# Designing a minibinder against a DUF5753 domain

Our target is a DUF5753 domain-containing protein from Dactylosporangium, and the sequence may cover just one domain of it. The site is mostly helical, with charged and nonpolar side chains side by side and some strand and loop residues nearby.

Here is the target: MRNFYESPELVVTMDHFVILRPAHVQYRLDFLEGVYVLQHPRSGRTRPAQEIRAQYGVHDVRLFHTSDRQTFGQVRRALIRALEWRAHYATSAEA

And here is our 65-residue starting binder: QYDEMEVLPLTLNGKTIYVVFFDGRFHYFPSEEAAKAFAAERGFDLHEPARDNNGDLYYLLRRKQ

A model of the two together, with the target as the first chain:
């Protein structure tokens, strides 16, 4: 069984979005709702960061942020794949 | 300058569906052709395959701004 994304900072699995740095935090994928992207306004001449955000219960949480567009795209796509995989197999599960 | 749309093929139980996250919503299609039609209705073309670092496939479509 393969993870959808894997790095020293972050793992996206079939069931969780796992932040490893700076501290270990796990978000259950089946509790994530309303995933969206927020682009920071440019401050001076530095490259603006992008965030992936979602509702987790009653809270709006920042799941991921970076100014590296390539990494941001990979994490975003991994999360989308994981959410859709989970949604399909959650309806098939006899739990 | 181009807007981008991505089409993600996802194989579930041996069947492939095509997922597009666009305008804050998920859109699901049973075929690549259906996903391309959805994109074309919104002005997107230039269908190009690409891969993430882990080898996962996606298609990149573009629309001139």
């Amino acid at each position: 069984m393969r993870n959808f994304y894997e790095s020293p900072e972050l793992v996206v699995t079939m069931d969780h979005f796992v932040i490893l740095r700076p501290a270990h935090v796990q978000y259950r994928l089946d509790f994530l709702e309303g995933v969206y992207v927020l682009q920071h306004p440019r401050s001076g001449r530095t490259r603006p960061a992008q965030e992936i955000r979602a509702q987790y219960g009653v809270h709006d949480v920042r799941l991921f942020h970076t100014s590296d567009r390539q990494t941001f795209g990979q994490v975003r796509r991994a999360l989308i794949r994981a959410l859709e995989w989970r949604a399909h197999y959650a309806t098939s599960a006899e739990a | 300058q181009y807007d981008e749309m991505e089409v993600l093929p996802l194989t579930l139980n041996g069947k492939t569906i095509y997922v597009v996250f666009f305008d804050g919503r998920f859109h699901y299609f049973p075929s690549e052709e259906a996903a391309k039609a959805f994109a074309a209705e919104r002005g997107f073309d230039l269908h190009e395959p690409a891969r993430d670092n882990n080898g996962d496939l996606y298609y990149l479509l573009r629309r001139k701004q």

Every structure and outcome you will meet is a computer's prediction, not a laboratory measurement. At each step, a script makes substitutions in the best design so far, the incumbent, and we compare the variant with it.

## Step 1: L8Y, D52I and D56E

Against the incumbent, L8Y, D52I and D56E are predicted to make a far poorer binder. Binder Leu8, on the first strand, rests against target Arg77 and Ile80. Binder Asp52 forms salt bridges with target Arg77 and Arg81, and Asp56 with target Arg2. The variant cannot be placed reliably, so we can only suspect the lost charge or added bulk.

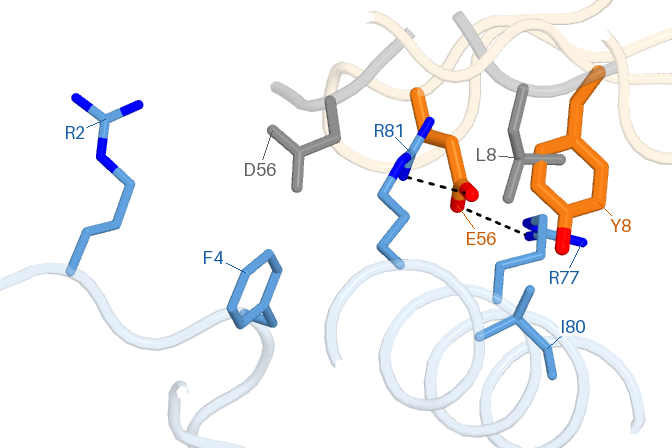
D56E and L8Y near target Arg2, Arg77, Ile80 and Arg81, with old side chains gray, new ones orange and target residues blue. Only one of the repeated predictions is pictured each time, with dashes for its possible hydrogen bonds; a bond that most other predictions lack is treated as absent in the text.

## Step 2: E6Q and D52I

E6Q with D52I sharply weakens predicted affinity. Binder Glu6, also on the first strand, pairs with target Arg76 and Arg77. Glutamine keeps its shape but drops its charge, so both acids facing Arg77 are gone. That plausibly explains why no dependable pose emerges.

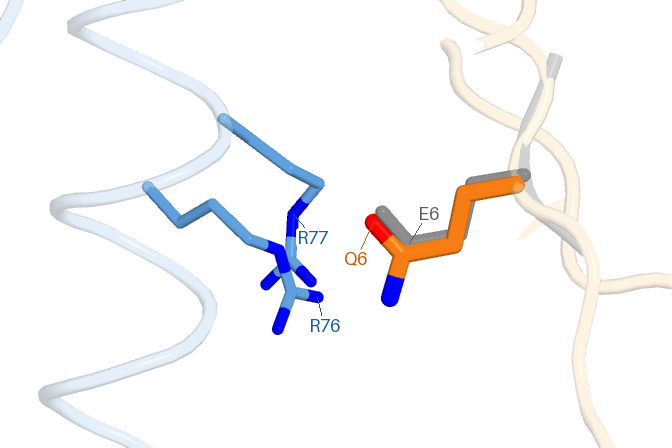
E6Q beside target Arg76 and Arg77, with the variant laid onto the earlier pose.

## Step 3: E6T, D52Y and D56K

For predicted binding, E6T, D52Y and D56K together are highly detrimental. They remove the acids that meet the target's arginines, and lysine brings a positive charge where Asp56 lay against target Arg81. Repulsion is a reasonable guess, though the variant's position is too uncertain to check.

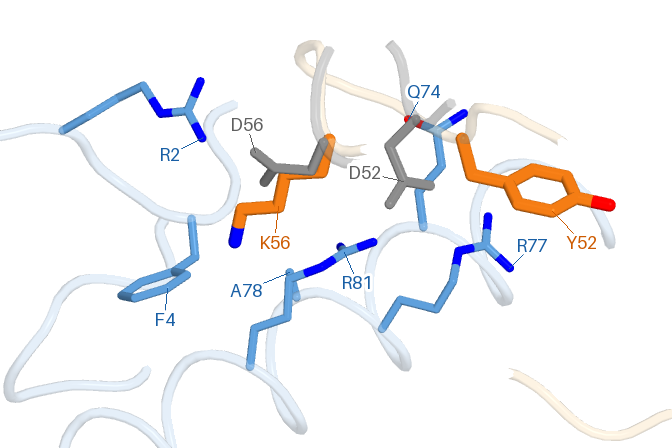
D52Y and D56K near target Arg2, Arg77 and Arg81, overlaid on the earlier pose.

## Step 4: D52E, D56Q and Y58S

With D52E, D56Q and Y58S, the binder is expected to grip much worse, and its placement is unresolved. Glutamate keeps the charge at 52 but reaches farther, glutamine neutralizes 56, and serine removes the fifth-strand ring that leans on target Arg77. An acid at 52 is apparently not enough by itself.

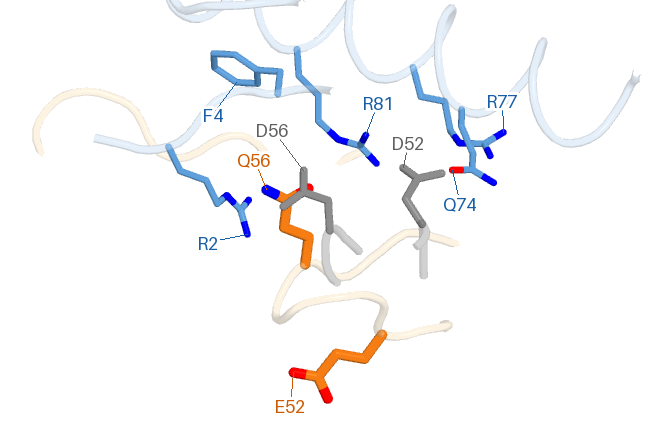
D56Q and D52E near target Arg2, Arg77 and Arg81, overlaid on the earlier pose.

## Step 5: E6Q, N13R and D52F

I'd call E6Q, N13R and D52F a heavy loser for predicted binding. Again the acids facing target Arg77 disappear, while binder Asn13, a loop residue that only grazes target Tyr89 and Ser92, becomes long and positive. With no trustworthy pose, I suspect the acids, since they had the more substantial contacts.

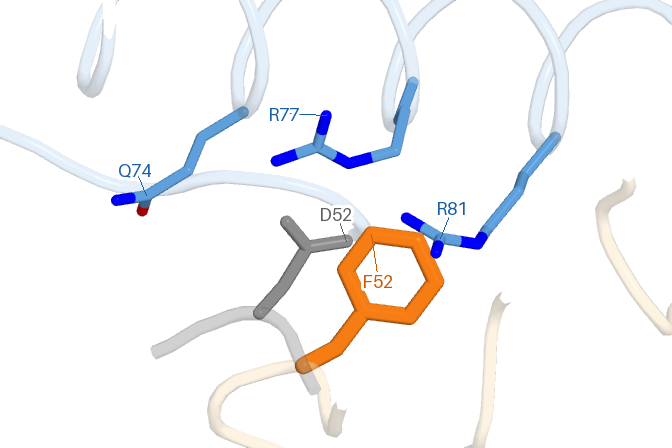
D52F near target Gln74, Arg77 and Arg81, overlaid on the earlier pose.

## Step 6: E6W, Y28N and D52Y

E6W, Y28N and D52Y are predicted to leave the binder far behind the incumbent. Large aromatic rings replace the same two acids, and the third strand loses Tyr28, which lies against target Glu84 and hydrogen-bonds to it. Rings can stack on arginine, but here they yield no convincing complex.

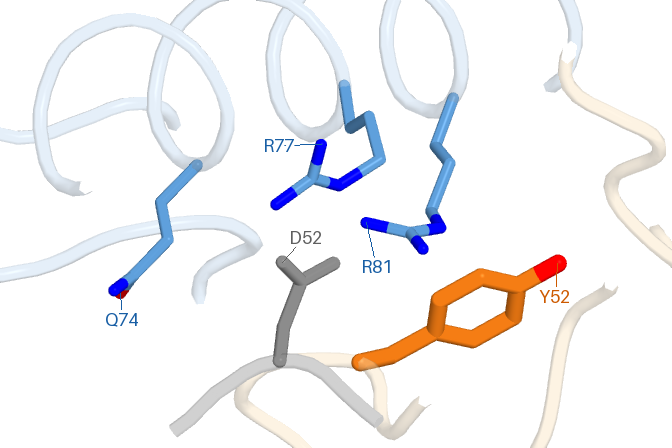
D52Y beside target Gln74, Arg77 and Arg81, overlaid on the earlier pose.

## Step 7: L8I and Y58Q

L8I with Y58Q greatly lowers predicted affinity. Both binder positions originally touch target Arg77. Isoleucine branches closer to the backbone than leucine, and glutamine lacks tyrosine's flat face. The pose becomes uncertain with every acid intact, which suggests that fit around this arginine matters as well as charge.

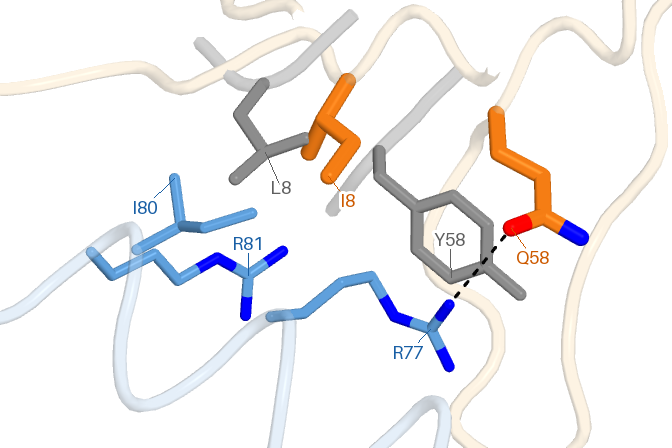
L8I and Y58Q near target Arg77, Ile80 and Arg81.

## Step 8: L8Y and F26Y

For modelled binding, L8Y with F26Y is detrimental. Binder Leu8 and, on the third strand, Phe26 both contact target Ile80. The substitutions bring hydroxyl groups toward that nonpolar side chain and enlarge position 8. We get no reliable pose, and this step cannot separate their effects.

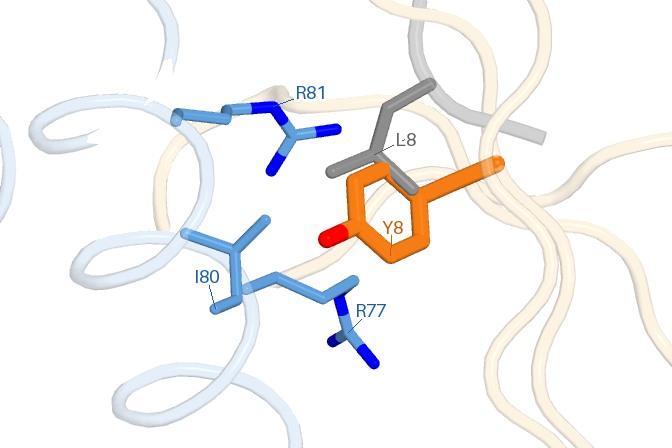
L8Y near target Arg77, Ile80 and Arg81.

## Step 9: V19F and D56N

With V19F and D56N, the predicted grip is much worse. Binder Val19, a small second-strand residue against target Glu84, becomes a bulky ring, and asparagine cannot keep Asp56's salt bridge to target Arg2. Crowding or lost charge could be responsible, but the model offers no firm arrangement to inspect.

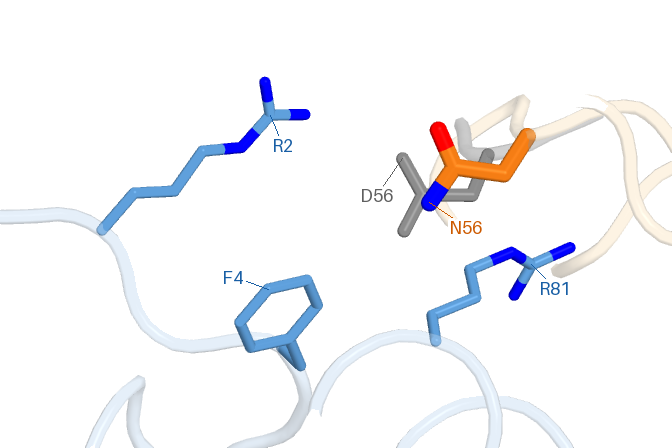
D56N near target Arg2, Phe4 and Arg81.

## Step 10: F26D and Y58Q

I'd call F26D with Y58Q a loser by a wide margin in the prediction. The binder gives up the rings covering target Ile80 and Arg77, and has no well-defined position. Aspartate is likely a poor neighbor for isoleucine, since burying an unpaired charge is costly.

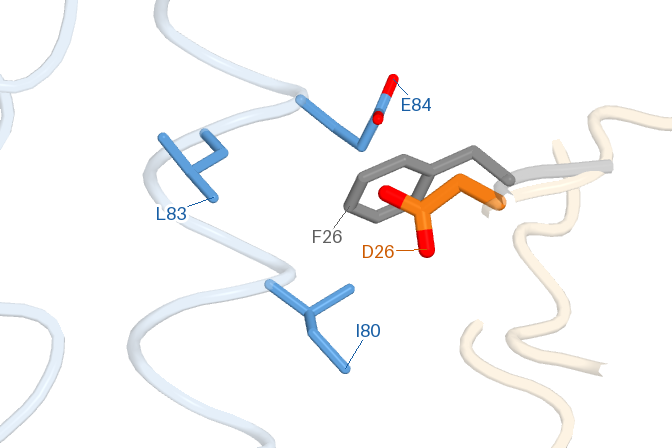
F26D near target Ile80, Leu83 and Glu84, overlaid on the earlier pose.

## Step 11: E6M and N54Y

Against the incumbent, E6M and N54Y are predicted to give a far poorer binder. Methionine cannot form Glu6's salt bridges with target Arg76 and Arg77. Tyrosine replaces the small loop residue that hydrogen-bonds to the backbone of target Phe4. Either change might explain the uncertain docking.

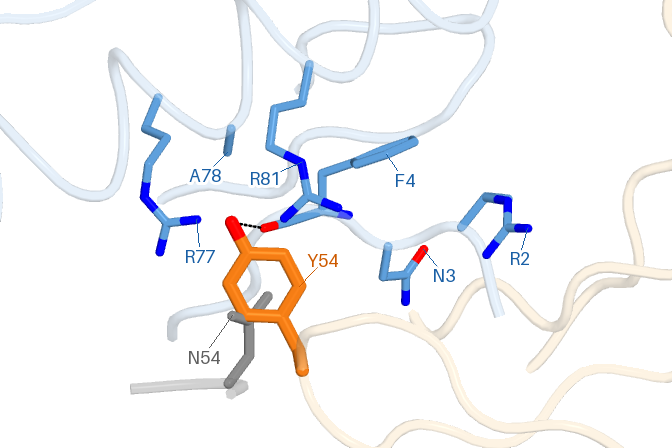
N54Y near target Arg2, Phe4, Arg77 and Arg81.

## Step 12: T11N and F26Y

T11N with F26Y improves predicted affinity, and this variant becomes the incumbent. Binder Thr11 had no steady contact, while Asn11 just brushes target Trp85. Tyr26 keeps target Ile80 and adds Arg76. Elsewhere, binder Leu8 trades target Ile80 for Arg81, and Asp52 gains target Gln74. Tyrosine can evidently be accommodated at 26, which points to L8Y as the likelier problem in step 8.

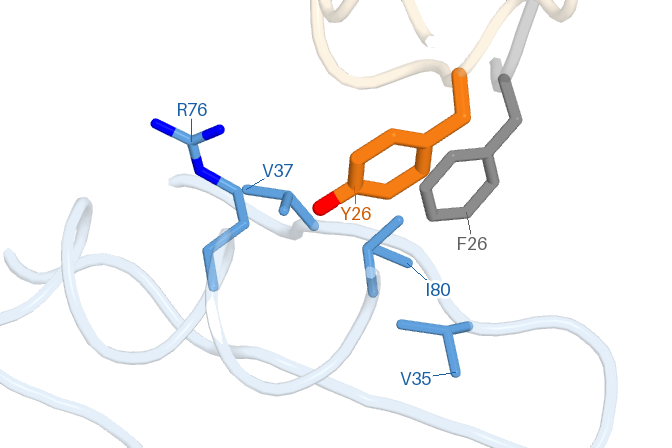
F26Y near target Val35, Val37, Arg76 and Ile80, with the old binder laid onto the new pose.

## Step 13: N13Q, F21M and D52S

For predicted binding, N13Q, F21M and D52S are strongly detrimental. The binder's loop residue 13 lengthens, its second strand loses the ring lying against target Val37 and Arg76, and serine cannot form Asp52's salt bridges. No credible pose remains, as in every other variant that replaces Asp52.

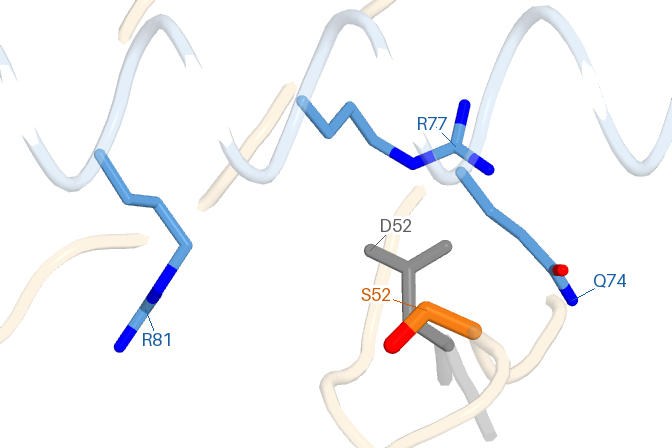
D52S near target Gln74, Arg77 and Arg81.

## Step 14: L8F and I17T

With L8F and I17T, the binder is expected to grip worse. Binder Phe8 keeps target Arg77 and Arg81 and adds Ile80, while Thr17 loses isoleucine's faint touch on target Glu84. Elsewhere, binder Asp52 loses its bridge to target Arg81, Asn53 lets go of target Gln74, and Arg62 approaches the like-charged target Arg69. Perhaps the larger ring gains its contact by shifting the rest of the binder.

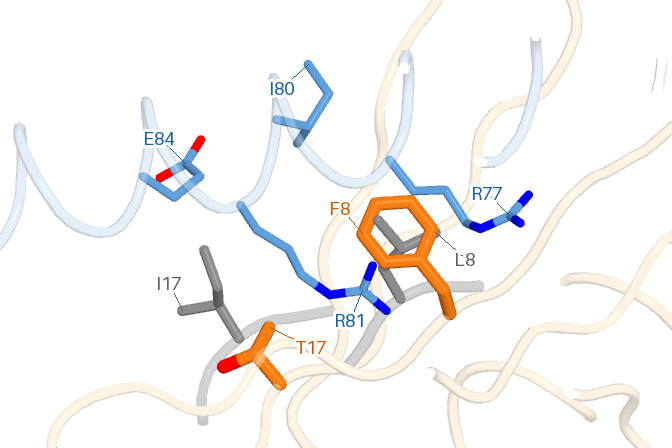
L8F and I17T near target Arg77, Ile80, Arg81 and Glu84.

## Step 15: Y2P and Y26F

I'd call Y2P with Y26F a predicted winner, and it takes over as incumbent. Binder loop position 2 has no steady contact before or after. The restored Phe26 keeps target Arg76 and Ile80 and adds Val35. Binder Leu8 and Val19 gain target Ile80, and Gly24 makes a backbone hydrogen bond with target Val37.

Phenylalanine may suit this nonpolar patch. But we have now seen gains with both directions of the swap, so its partners, T11N and Y2P, may matter more.

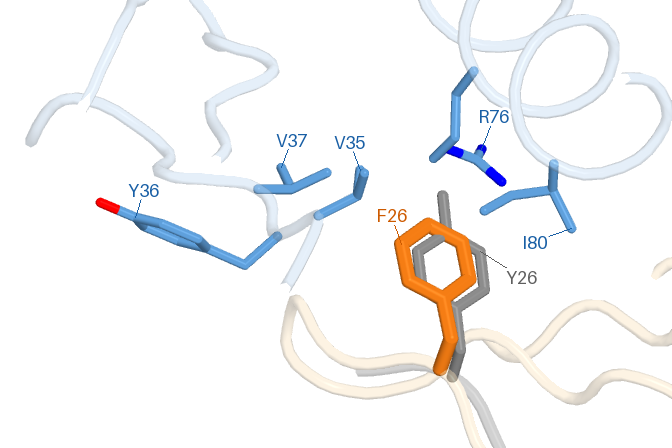
Y26F near target Val35, Val37, Arg76 and Ile80.

## Step 16: P9I and L46M

P9I and L46M are predicted to leave binding about unchanged, so the incumbent stays. Neither binder position, 9 in the first strand or 46 in a loop, steadily touches the target before or after. Binder Leu12 gains a backbone hydrogen bond to target His88 and Ile17 settles against target Glu84, while Leu10 loses target Arg81. These shifts may simply cancel.

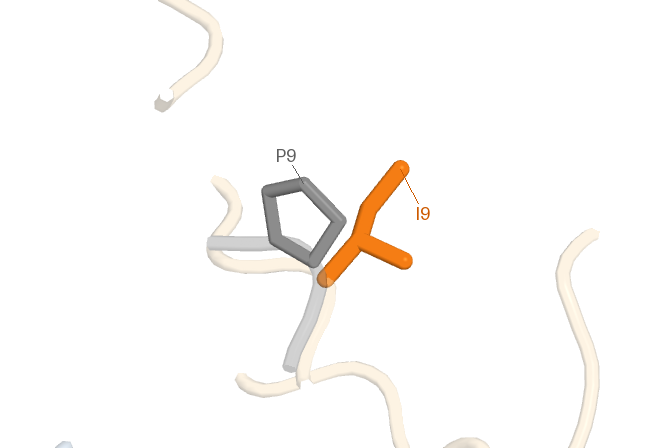
P9I, with no target residue close enough to be drawn.

## Step 17: P9I, H47K and A50I

P9I, H47K and A50I greatly improve predicted affinity, giving us a new incumbent. None of these binder positions has a steady target contact, before or after. Elsewhere, binder Asn13 moves from target His88 to Trp85, Ile17 gains target Glu84, and Asp56 gains target Arg77. Binder Tyr28 loses its hydrogen bond to target Glu84, and Asp52 its bridge to target Arg81.

These contacts do not explain so large a gain. Isoleucine favors strands, so it might steady the binder's sheet at 9 and 50, although P9I brought no gain alongside L46M.

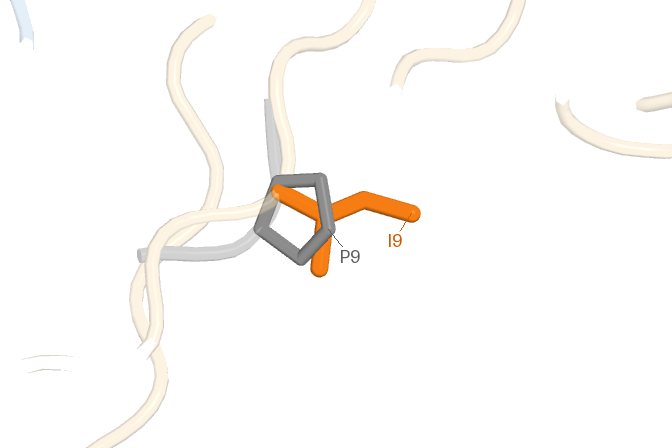
P9I, which has no target residue within drawing range.

## Step 18: N13K and V19Y

For predicted binding, N13K with V19Y is very detrimental. Binder residue 13 leaves target Trp85 for Tyr89, touching it and making a backbone hydrogen bond. Tyr19 keeps target Ile80 and also contacts and hydrogen-bonds to Glu84, but binder Tyr28 loses its contact with Glu84. As with V19F, I suspect a ring crowds this position, though neither substitution is tested alone.

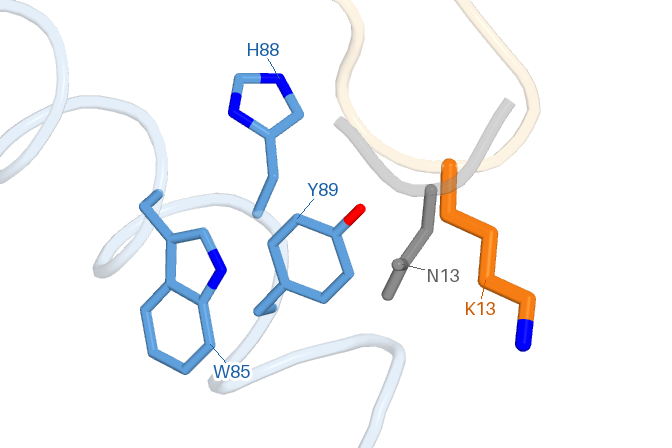
N13K near target Trp85, His88 and Tyr89.

## What this target wants

The best design overall comes from step 17: QPDEMEVLILNLNGKTIYVVFFDGRFHYFPSEEAAKAFAAERGFDLKEPIRDNNGDLYYLLRRKQ

It carries Y2P, P9I, T11N, H47K and A50I, with position 26 back at phenylalanine. It is predicted to bind far better than the start, with a confidently modelled interface.

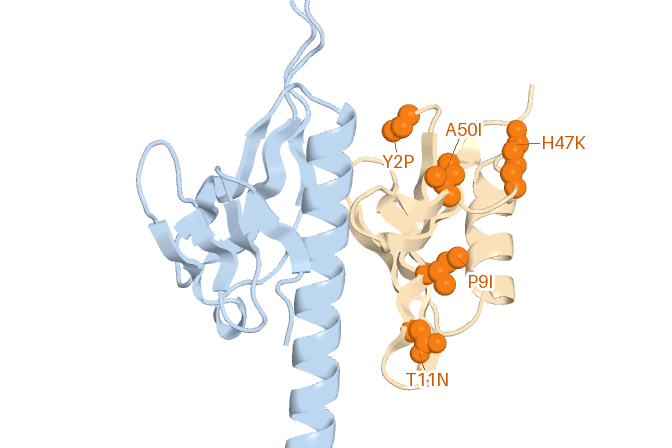
The final complex, with the target pale blue, the binder pale orange and side chains that differ from the start as orange spheres.

Substitutions always come in groups here, so advice on any one position is an inference. The predictions favor acids facing the target's arginines: binder Glu6 for Arg76 and Arg77, Asp52 for Arg77, and Asp56, finally, for Arg81. They also favor keeping the binder's Tyr58 ring against target Arg77, and its small polar Asn54 at the backbone of target Phe4.

Beside those charges, they favor nonpolar side chains of the right size. Binder Leu8, Val19 and Phe26 surround target Ile80, with tyrosine tolerated at 26, and binder Phe21 covers target Val37 and Arg76. Farther along, binder Leu10, Leu12, Ile17 and Tyr28 meet target Glu84, with Leu12 reaching Trp85 and His88 and Asn13 resting on Trp85.

They disfavor replacing the acids, putting rings at binder positions 8 or 19, lengthening 13, or stripping the rings from 21, 26 and 58. Extra hydrogen bonds do not guarantee a gain. What the predictions favor is keeping this charged and nonpolar face intact while varying the positions that support it.